The target is an NAD(P)-dependent oxidoreductase from Bacillales.

Target sequence: MSLKGLSVSGRVRSDGIDYYATPNWATEELIKREKFEGLILEPCSGAGAISKVLEENGLDVISSDIRIDEHIYGEKGIDLLSIEETQAKNIITNPPFFMATESVEKSLDLIPDGGKVAMILKIQFLEGQKRYNFFQSTPLRRVYVFCKRVVFWNELLQVDDGNRSKHGGTICFAWYVWEKGYKGKPEIEWIL

Starting minibinder sequence: DPELDALVERVLARFRASGGRLSPDATLDNVLEDPLFADAPPSPSLVWRVYAAVAERLLREARQ

This is the structural model for those sequences.
């Protein structure tokens, strides 16, 4: 690799950090299909992969992240799970999987009726006995299943590691969209 | 918070000893192995804060 041309083993060993950056095309597929009216919060912004695509498409975005390093796009040191109020009508983000249910619940509490929460999560988020009640009690509206692999790589280092990331896991992803106040059953669509 | 700082130090030490890569999932694993959580899991917010603190320290070291 390069930054590639920086010693990959030395660089990776030195900071040893994996950032999961959502590829631009995955966010583009969401906004092709979902309409977002009003202000959007991206509260796990990282280096801004999602935020920048939204902004480039003319959407108004507030960005934040719990981390405080210089590469964070937007307001630093903000824990989504501790936010008490926001002016945003919508939330679009890629949260850590271990806090996905808490992130959705907090996000739904923060937005007004008619607002949307969109999160890119593993397909396995749909299953599990522990999440049964969560899905029965939240207004999931649509699930957009990616037919091809969504590859995440370290955006902060901006390195191409010889396509190893593109051949990575066997995990399938989807955009999950909740709409506050929606009372019906969710619909599933596929992104080719 | 000295309790959080102590946990961060132990998790950071674990990453260094193993040579493992820092990620949110790896941080959860290392926090779950800490004796503090033998009887009950940590909150997601605590794990996320530990990740952010460890990431910051590793990034600062990489710039030196």
């Amino acid at each position: 690799m390069s930054l590639k041309g920086l010693s990959v083993s030395g660089r990776v060993r030195s900071d040893g950090i994996d950032y999961y950056a959502t590829p631009n095309w995955a966010t583009e597929e969401l906004i092709k299909r979902e309409k977002f009216e009003g202000l959007i919060l991206e509260p796990c912004s990282g280096a801004g992969a999602i935020s920048k695509v939204l902004e480039e498409n003319g959407l108004d975005v507030i960005s934040s992240d719990i981390r405080i390093d210089e590469h964070i796009y937007g307001e630093k040191g903000i824990d989504l799970l501790s936010i008490e109020e926001t002016q945003a009508k919508n939330i679009i983000t890629n949260p850590p999987f271990f806090m996905a249910t808490e992130s959705v619940e907090k996000s739904l509490d923060l937005i007004p009726d008619g607002g949307k929460v969109a999160m890119i999560l593993k397909i396995q988020f749909l299953e599990g006995q522990k999440r049964y009640n969560f899905f029965q009690s939240t207004p999931l509206r649509r699930v957009y299943v990616f037919c091809k692999r969504v590859v995440f790589w370290n955006e902060l280092l901006q390195v191409d590691d010889g396509n190893r990331s593109k051949h990575g896991g066997t995990i399938c992803f989807a955009w999950y969209v909740w709409e506050k106040g929606y009372k019906g059953k969710p619909e599933i669509e596929w992104i080719l | 918070d000295p309790e959080l700082d102590a946990l961060v130090e132990r998790v950071l030490a674990r990453f260094r000893a193993s040579g493992g890569r820092l990620s949110p999932d790896a941080t959860l694993d290392n926090v779950l192995e800490d004796p503090l959580f033998a009887d009950a899991p940590p909150s997601p917010s605590l794990v996320w804060r530990v990740y952010a603190a460890v990431a910051e320290r590793l990034l600062r070291e990489a710039r030196q």

All structures and binding effects described here are computed rather than measured, and may be mistaken.

## Variant 1: R21P and W48M

In the starting binder, loop residue R21 forms a salt bridge with target D18, while W48, on helix 3, rests against target I66, P96, F98 and M99. Looking at R21P and W48M together, the predicted binding verdict is favorable. P21 gives up the salt bridge and meets target L3, and M48 keeps the tryptophan's partners. The binder shifts, bringing its P44 against target L81 and its D25 against target F98, with a hydrogen bond to that residue's backbone. Flexible methionine may fit the hydrophobic patch more easily, although neither swap is tested alone. Both enter the parent sequence, the best design so far.

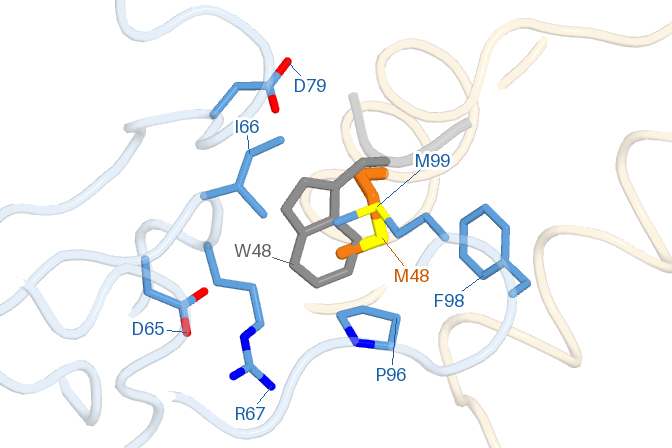
W48M, with the old side chain in gray, the new one in orange, and target residues including I66, P96, F98 and M99 in blue. Only one of the repeated predictions is pictured each time, with dashes for its possible hydrogen bonds; a bond that most other predictions lack is treated as absent in the text.

## Variant 2: R16E and M48Q

Binder R16, on helix 1, only grazes target G10, whereas M48 covers the hydrophobic patch around target F98. Following R16E and M48Q, the binder is predicted to bind far more weakly. No reliable pose emerges. Glutamine is close to methionine in size, so the likely difficulty is burying a polar amide among nonpolar side chains, though the charge reversal at position 16 may contribute. Neither swap is kept.

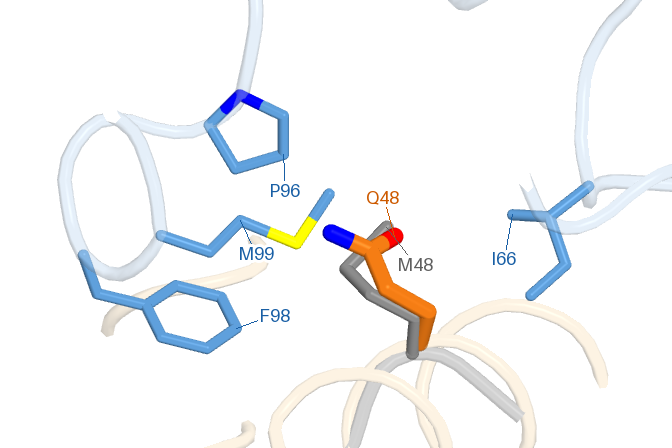
M48Q, overlaid on the parent pose beside target I66, P96, F98 and M99.

## Variant 3: L28H

Binder L28, on helix 2, lies against target F98. For L28H, the predicted call is greatly enhanced binding. Histidine retains that contact, but the pose adjusts around it. Binder D25 moves its packing from target F98 to F97 and gains a hydrogen bond to the F97 backbone, binder S23 trades target D18 for Y20, and binder P24 leaves F98. The flat, polar ring may seat helix 2 in a way that better serves its neighbors. H28 joins the parent sequence.

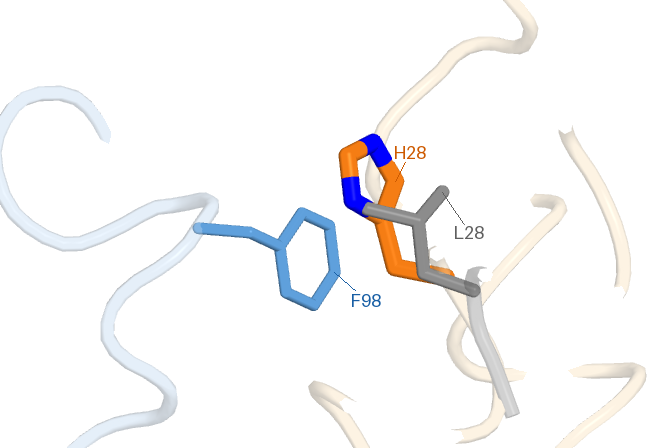
L28H beside target F98.

## Variant 4: L22G

In the current pose, binder loop residue L22 makes only glancing contact with target Y19. Looking at L22G, the computed binding verdict is strongly unfavorable. The binder can no longer be placed with confidence, which the loss of so light a contact does not explain. Leucine may support the shape of the loop, whereas glycine removes the side chain and frees the backbone. The parent sequence keeps L22.

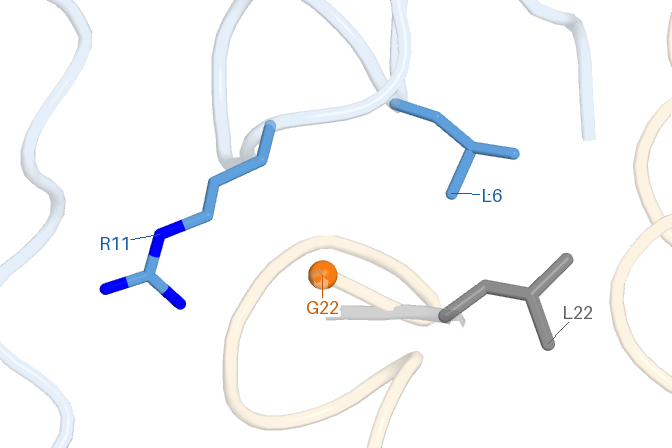
L22G, shown with target L6 and R11.

## Variant 5: P21S and L22M

Binder P21 sits against target Y19, which L22 also brushes. Following P21S and L22M, the binder is expected to bind about as strongly as before. In a shifted pose, S21 lightly touches target G16 and D18, and the M22 backbone hydrogen-bonds to the backbones of both. The loop appears to exchange one set of contacts for another of similar worth, with methionine preserving hydrophobic bulk. The parent sequence is unchanged.

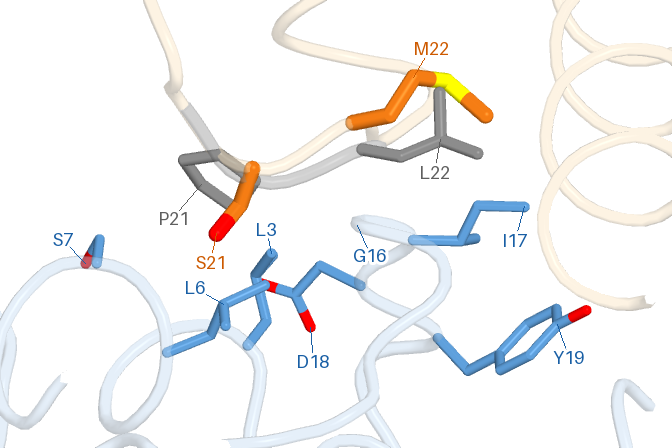
P21S and L22M, with target residues including G16, I17, D18 and Y19.

## Variant 6: P21L, L22F and A52D

This variant alters the same loop pair near target Y19, along with binder A52, which contacts target I66 from helix 3. For P21L, L22F and A52D, the predicted call is sharply reduced binding. Neither loop residue holds a lasting contact, and D52 lies against target R67. As the binder moves, its S23, P44 and M48 lose target Y20, E102 and P96, respectively. A carboxylate may be poorly suited to the spot beside I66, and losing proline may loosen the loop, but these effects cannot be separated. None of the swaps is retained.

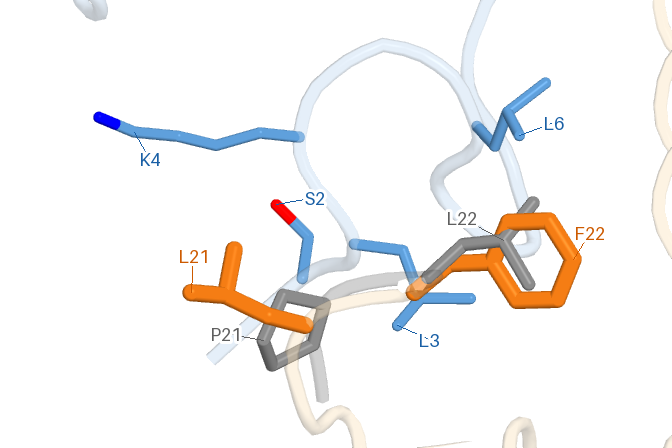
P21L and L22F near target S2, L3, K4 and L6, with the parent binder overlaid on the new pose.

## Variant 7: G19L

Binder G19 lies in the loop after helix 1 and has no consistent partner on the target. Looking at G19L, the predicted binding verdict is highly unfavorable. No dependable pose is found, so contacts offer no explanation. Glycine permits backbone angles that are costly for other residues, and the loop may need such a turn here. G19 stays.

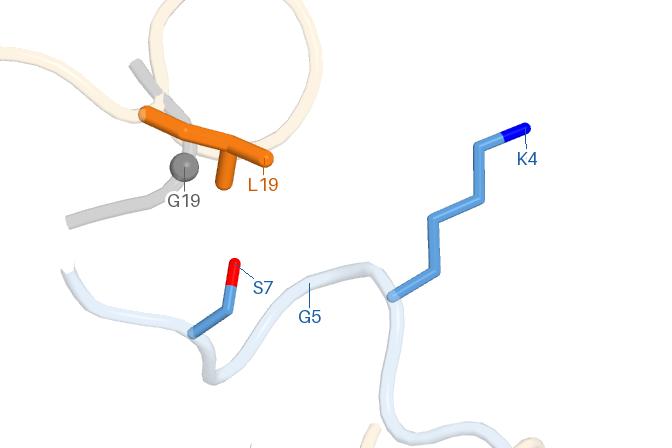
G19L, superimposed on the parent pose near target K4, G5 and S7.

## Variant 8: H28L, Y51F and L59A

Binder H28 contacts target F98. On helix 3, Y51 lies against target I66 and R67 and hydrogen-bonds to the latter, while L59 meets target I17, D69 and H71. Following H28L, Y51F and L59A, the binder is modelled as binding much more weakly. L28 still touches F98, and F51 stays on R67 without the hydrogen bond. A59 retains D69 and gains a backbone hydrogen bond to target S14. Despite some new packing elsewhere, binder P44 loses target L81 and E102, and binder R63 loses its salt bridge to target E70. Reversing L28H probably accounts for part of the cost, and the missing hydroxyl and smaller side chain at 59 may add to it. The parent sequence stands.

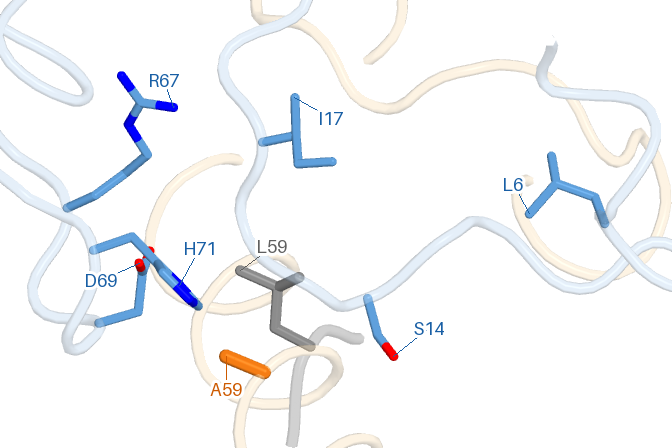
L59A, with target residues including S14, I17, D69 and H71.

## Variant 9: L22F, N30L and V54M

Binder L22 only skims target Y19, and neither N30 on helix 2 nor V54 on helix 3 regularly meets the target. For L22F, N30L and V54M, the predicted call is enhanced binding. F22 nestles against target V12, I17 and Y19, while L30 and M54 remain outside the interface. Binder L59 gains target G16, and binder Y51 loses target I66. The aromatic ring plausibly fills a hydrophobic site that leucine hardly reaches. However, L22F also appears in variant 6 without making these contacts, so its value seems to depend on context, and L30 or M54 may help through the binder's fold. All three swaps are carried forward.

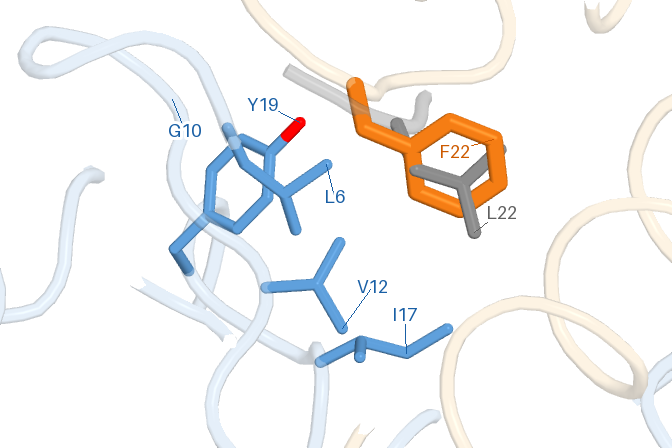
L22F among target L6, G10, V12, I17 and Y19.

## Variant 10: P21D, S45F and E61K

Binder P21 now grazes target Y19 and Y20. On helix 3, S45 hydrogen-bonds to target D79, and E61 has no stable partner. Looking at P21D, S45F and E61K, the modelled binding verdict is strongly unfavorable. D21 forms a hydrogen bond to Y20, F45 merely leans on D79, and K61 stays unengaged, while binder L59 slips off target G16. Replacing a hydroxyl with a bulky nonpolar ring beside a carboxylate is a likely cost, though the other swaps may share the blame. The variant is set aside.

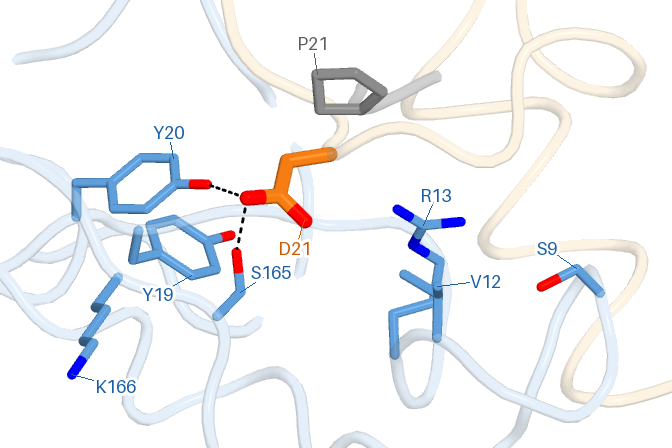
P21D, with target residues including V12, R13, Y19 and Y20.

## Variant 11: D25H and V47I

Binder D25 sits against target P96 and F97 and hydrogen-bonds to the backbone of F97 and F98, while binder V47 contacts F98. Following D25H and V47I, predicted binding is far weaker. I47 keeps its partner, but H25 only brushes F98 and the hydrogen bonds disappear. Binder S23 also leaves target Y20, although L58 reaches target I17. Aspartate is well suited to accepting hydrogen bonds from backbone amides, an arrangement that histidine probably cannot reproduce here. Neither swap is adopted.

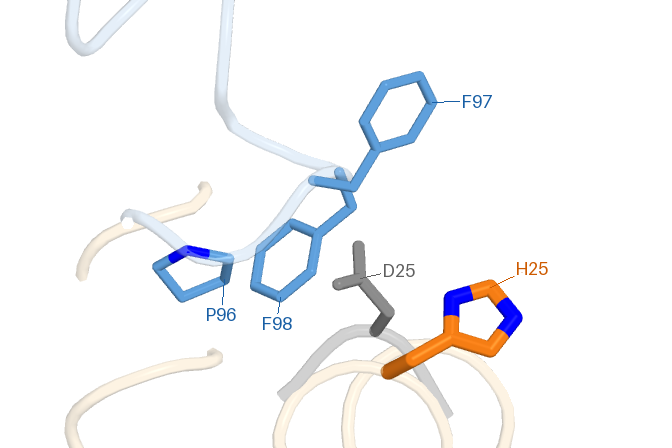
D25H beside target P96, F97 and F98.

## Variant 12: L58I

Binder L58, late in helix 3, rests on target V12. For L58I, the predicted call is essentially no change in binding. The pose shifts, leaving I58 in faint contact with target D15 and binder L59 apart from target G16. These particular contacts seem to contribute little, at least when the replacement is similarly hydrophobic. The parent sequence retains L58.

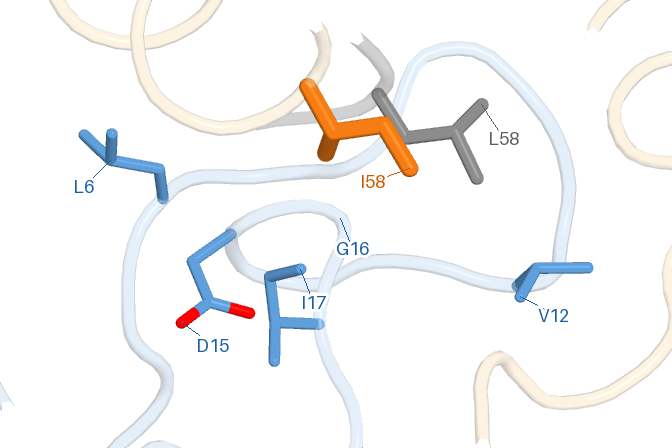
L58I with target L6, V12, D15, G16 and I17.

## Variant 13: H28E and L59Y

Binder H28 lies on target F98, and L59 fits among target V12, G16, I17 and D69. Looking at H28E and L59Y, the predicted binding verdict is very unfavorable. E28 remains against F98. Y59 keeps D69, reaches target H71 and L156, and hydrogen-bonds to H71, but abandons V12, G16 and I17. The new bond may not repay the lost hydrophobic packing, and a negative charge is probably a poor neighbor for the F98 ring. Either swap could dominate, and both are dropped.

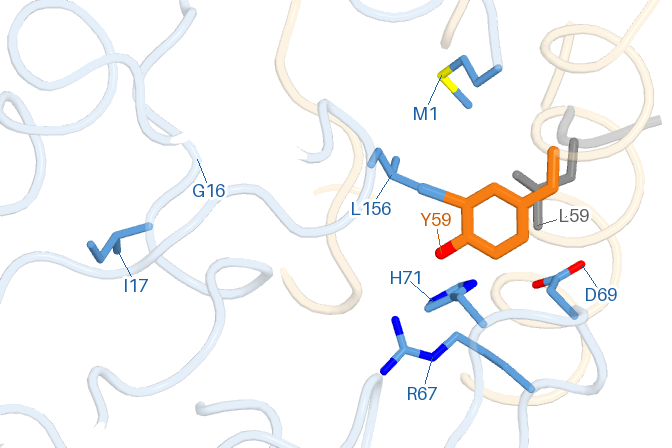
L59Y, with target residues including I17, D69, H71 and L156.

## Variant 14: M48A

Binder M48 spans target I66, P96, F98 and M99. Following M48A, the binder is expected to bind much more weakly. Alanine scarcely reaches I66, F98 and M99. In the altered pose, binder P24 gains F98, but P44 loses target L81 and M99. This isolated swap suggests that the patch needs a large nonpolar side chain, consistent with tryptophan and methionine both covering it and with the poor result for the glutamine variant. M48 is kept.

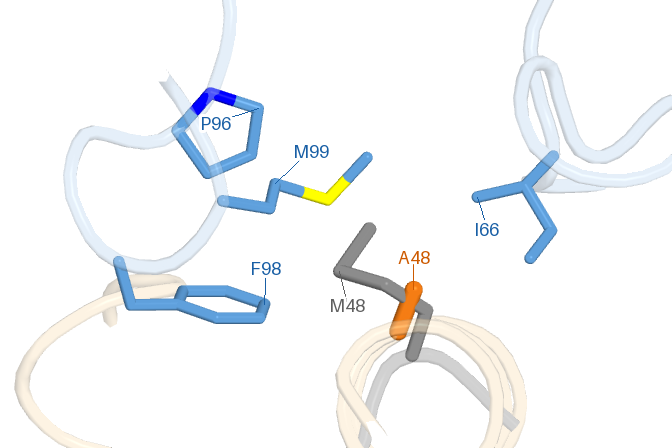
M48A with target I66, P96, F98 and M99.

## Variant 15: D25I

Binder D25, which lies along target P96 and F97 and bonds to the F97 and F98 backbone, now changes alone. For D25I, the predicted call is greatly reduced binding. I25 makes only a fleeting contact with target D18, and binder S23 and L59 lose target Y20 and G16, respectively. An isoleucine side chain cannot hydrogen-bond. Together with variant 11, this suggests that position 25 serves the target's polar backbone despite the hydrophobic side chains nearby. D25 remains.

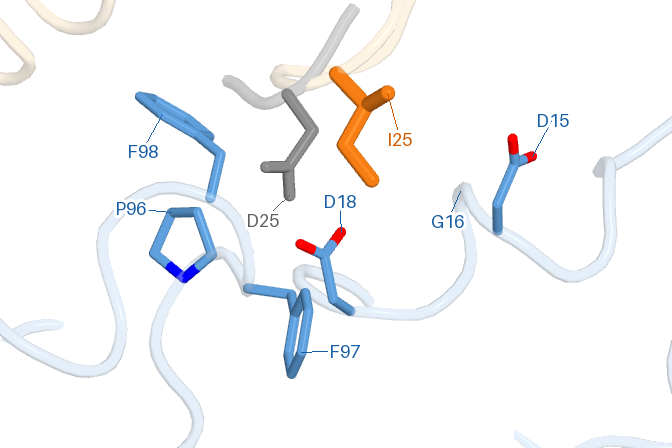
D25I, with target residues including D18, P96, F97 and F98.

## Variant 16: F22S, H28L and L46E

Binder F22 occupies the site formed by target V12, I17 and Y19, H28 contacts target F98, and L46 on helix 3 has no persistent contact. Looking at F22S, H28L and L46E, the computed binding verdict is heavily unfavorable. The complex has no trustworthy pose. Losing bulk at position 22 and restoring leucine at 28 are both plausible causes given variants 4 and 3, and E46 could also disturb the fold. The parent sequence is unaltered.

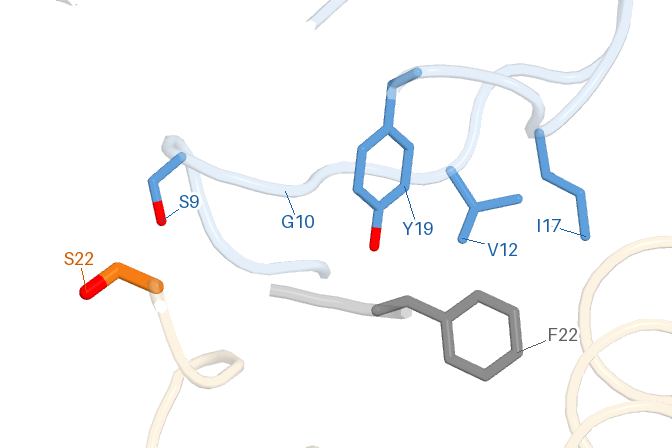
F22S, placed on the parent pose with target S9, G10, V12, I17 and Y19.

## Variant 17: F15Y and E61D

Binder F15, on helix 1, touches target L6, while E61 remains outside the interface. Following F15Y and E61D, the binder is predicted to bind roughly as strongly as before. Neither new residue holds a target contact. As the pose shifts, binder L58 gains target I17 and A62 gains target D15, while L59 loses G16. These peripheral changes may offset one another, and the swaps are not carried forward.

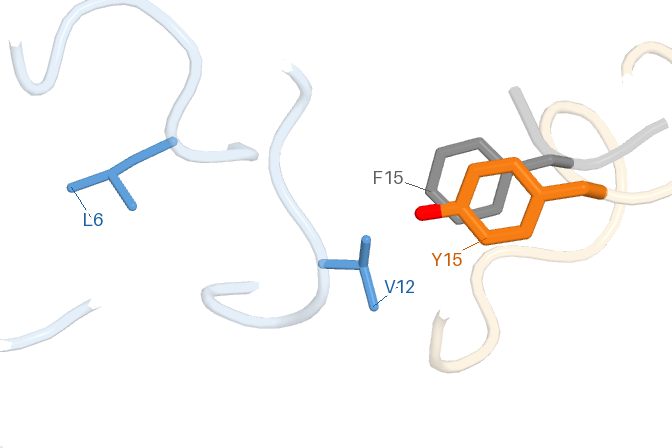
F15Y near target L6 and V12.

## The final design and what the target favors

The best design is variant 9, which carries R21P, L22F, L28H, N30L, W48M and V54M. It is predicted to bind far better than the starting design, with a confidently modelled interface.

Final sequence: DPELDALVERVLARFRASGGPFSPDATHDLVLEDPLFADAPPSPSLVMRVYAAMAERLLREARQ

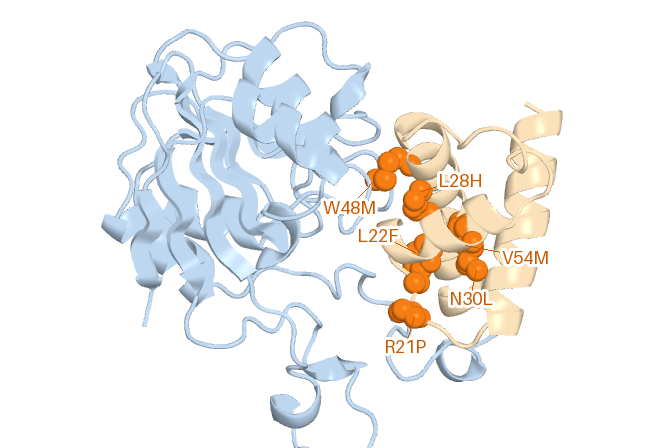
The final complex, with the target in pale blue, the binder in pale orange, and side chains that differ from the start as orange spheres.

The predictions favor a binder built around the target's hydrophobic patch of I66, P96, F98 and M99. A long nonpolar side chain at binder position 48 covers it, histidine at 28 flanks F98, and aspartate at 25 bonds to the F97 and F98 backbone. A second hydrophobic site, around target V12, I17 and Y19, takes phenylalanine at 22, with leucine at 59 alongside. The best design also keeps hydroxyls at 45 and 51 for target D79 and R67, although the evidence for these, as for F22 and L59, comes from combined swaps.

Conservative changes at binder positions 15, 58 and 61 appear tolerable. The predictions most clearly disfavor shrinking 22 or 48, making 25 hydrophobic, and putting a bulky residue in place of G19. With less certainty, they also argue against a polar side chain at 48 and a negative charge at 28 or 52.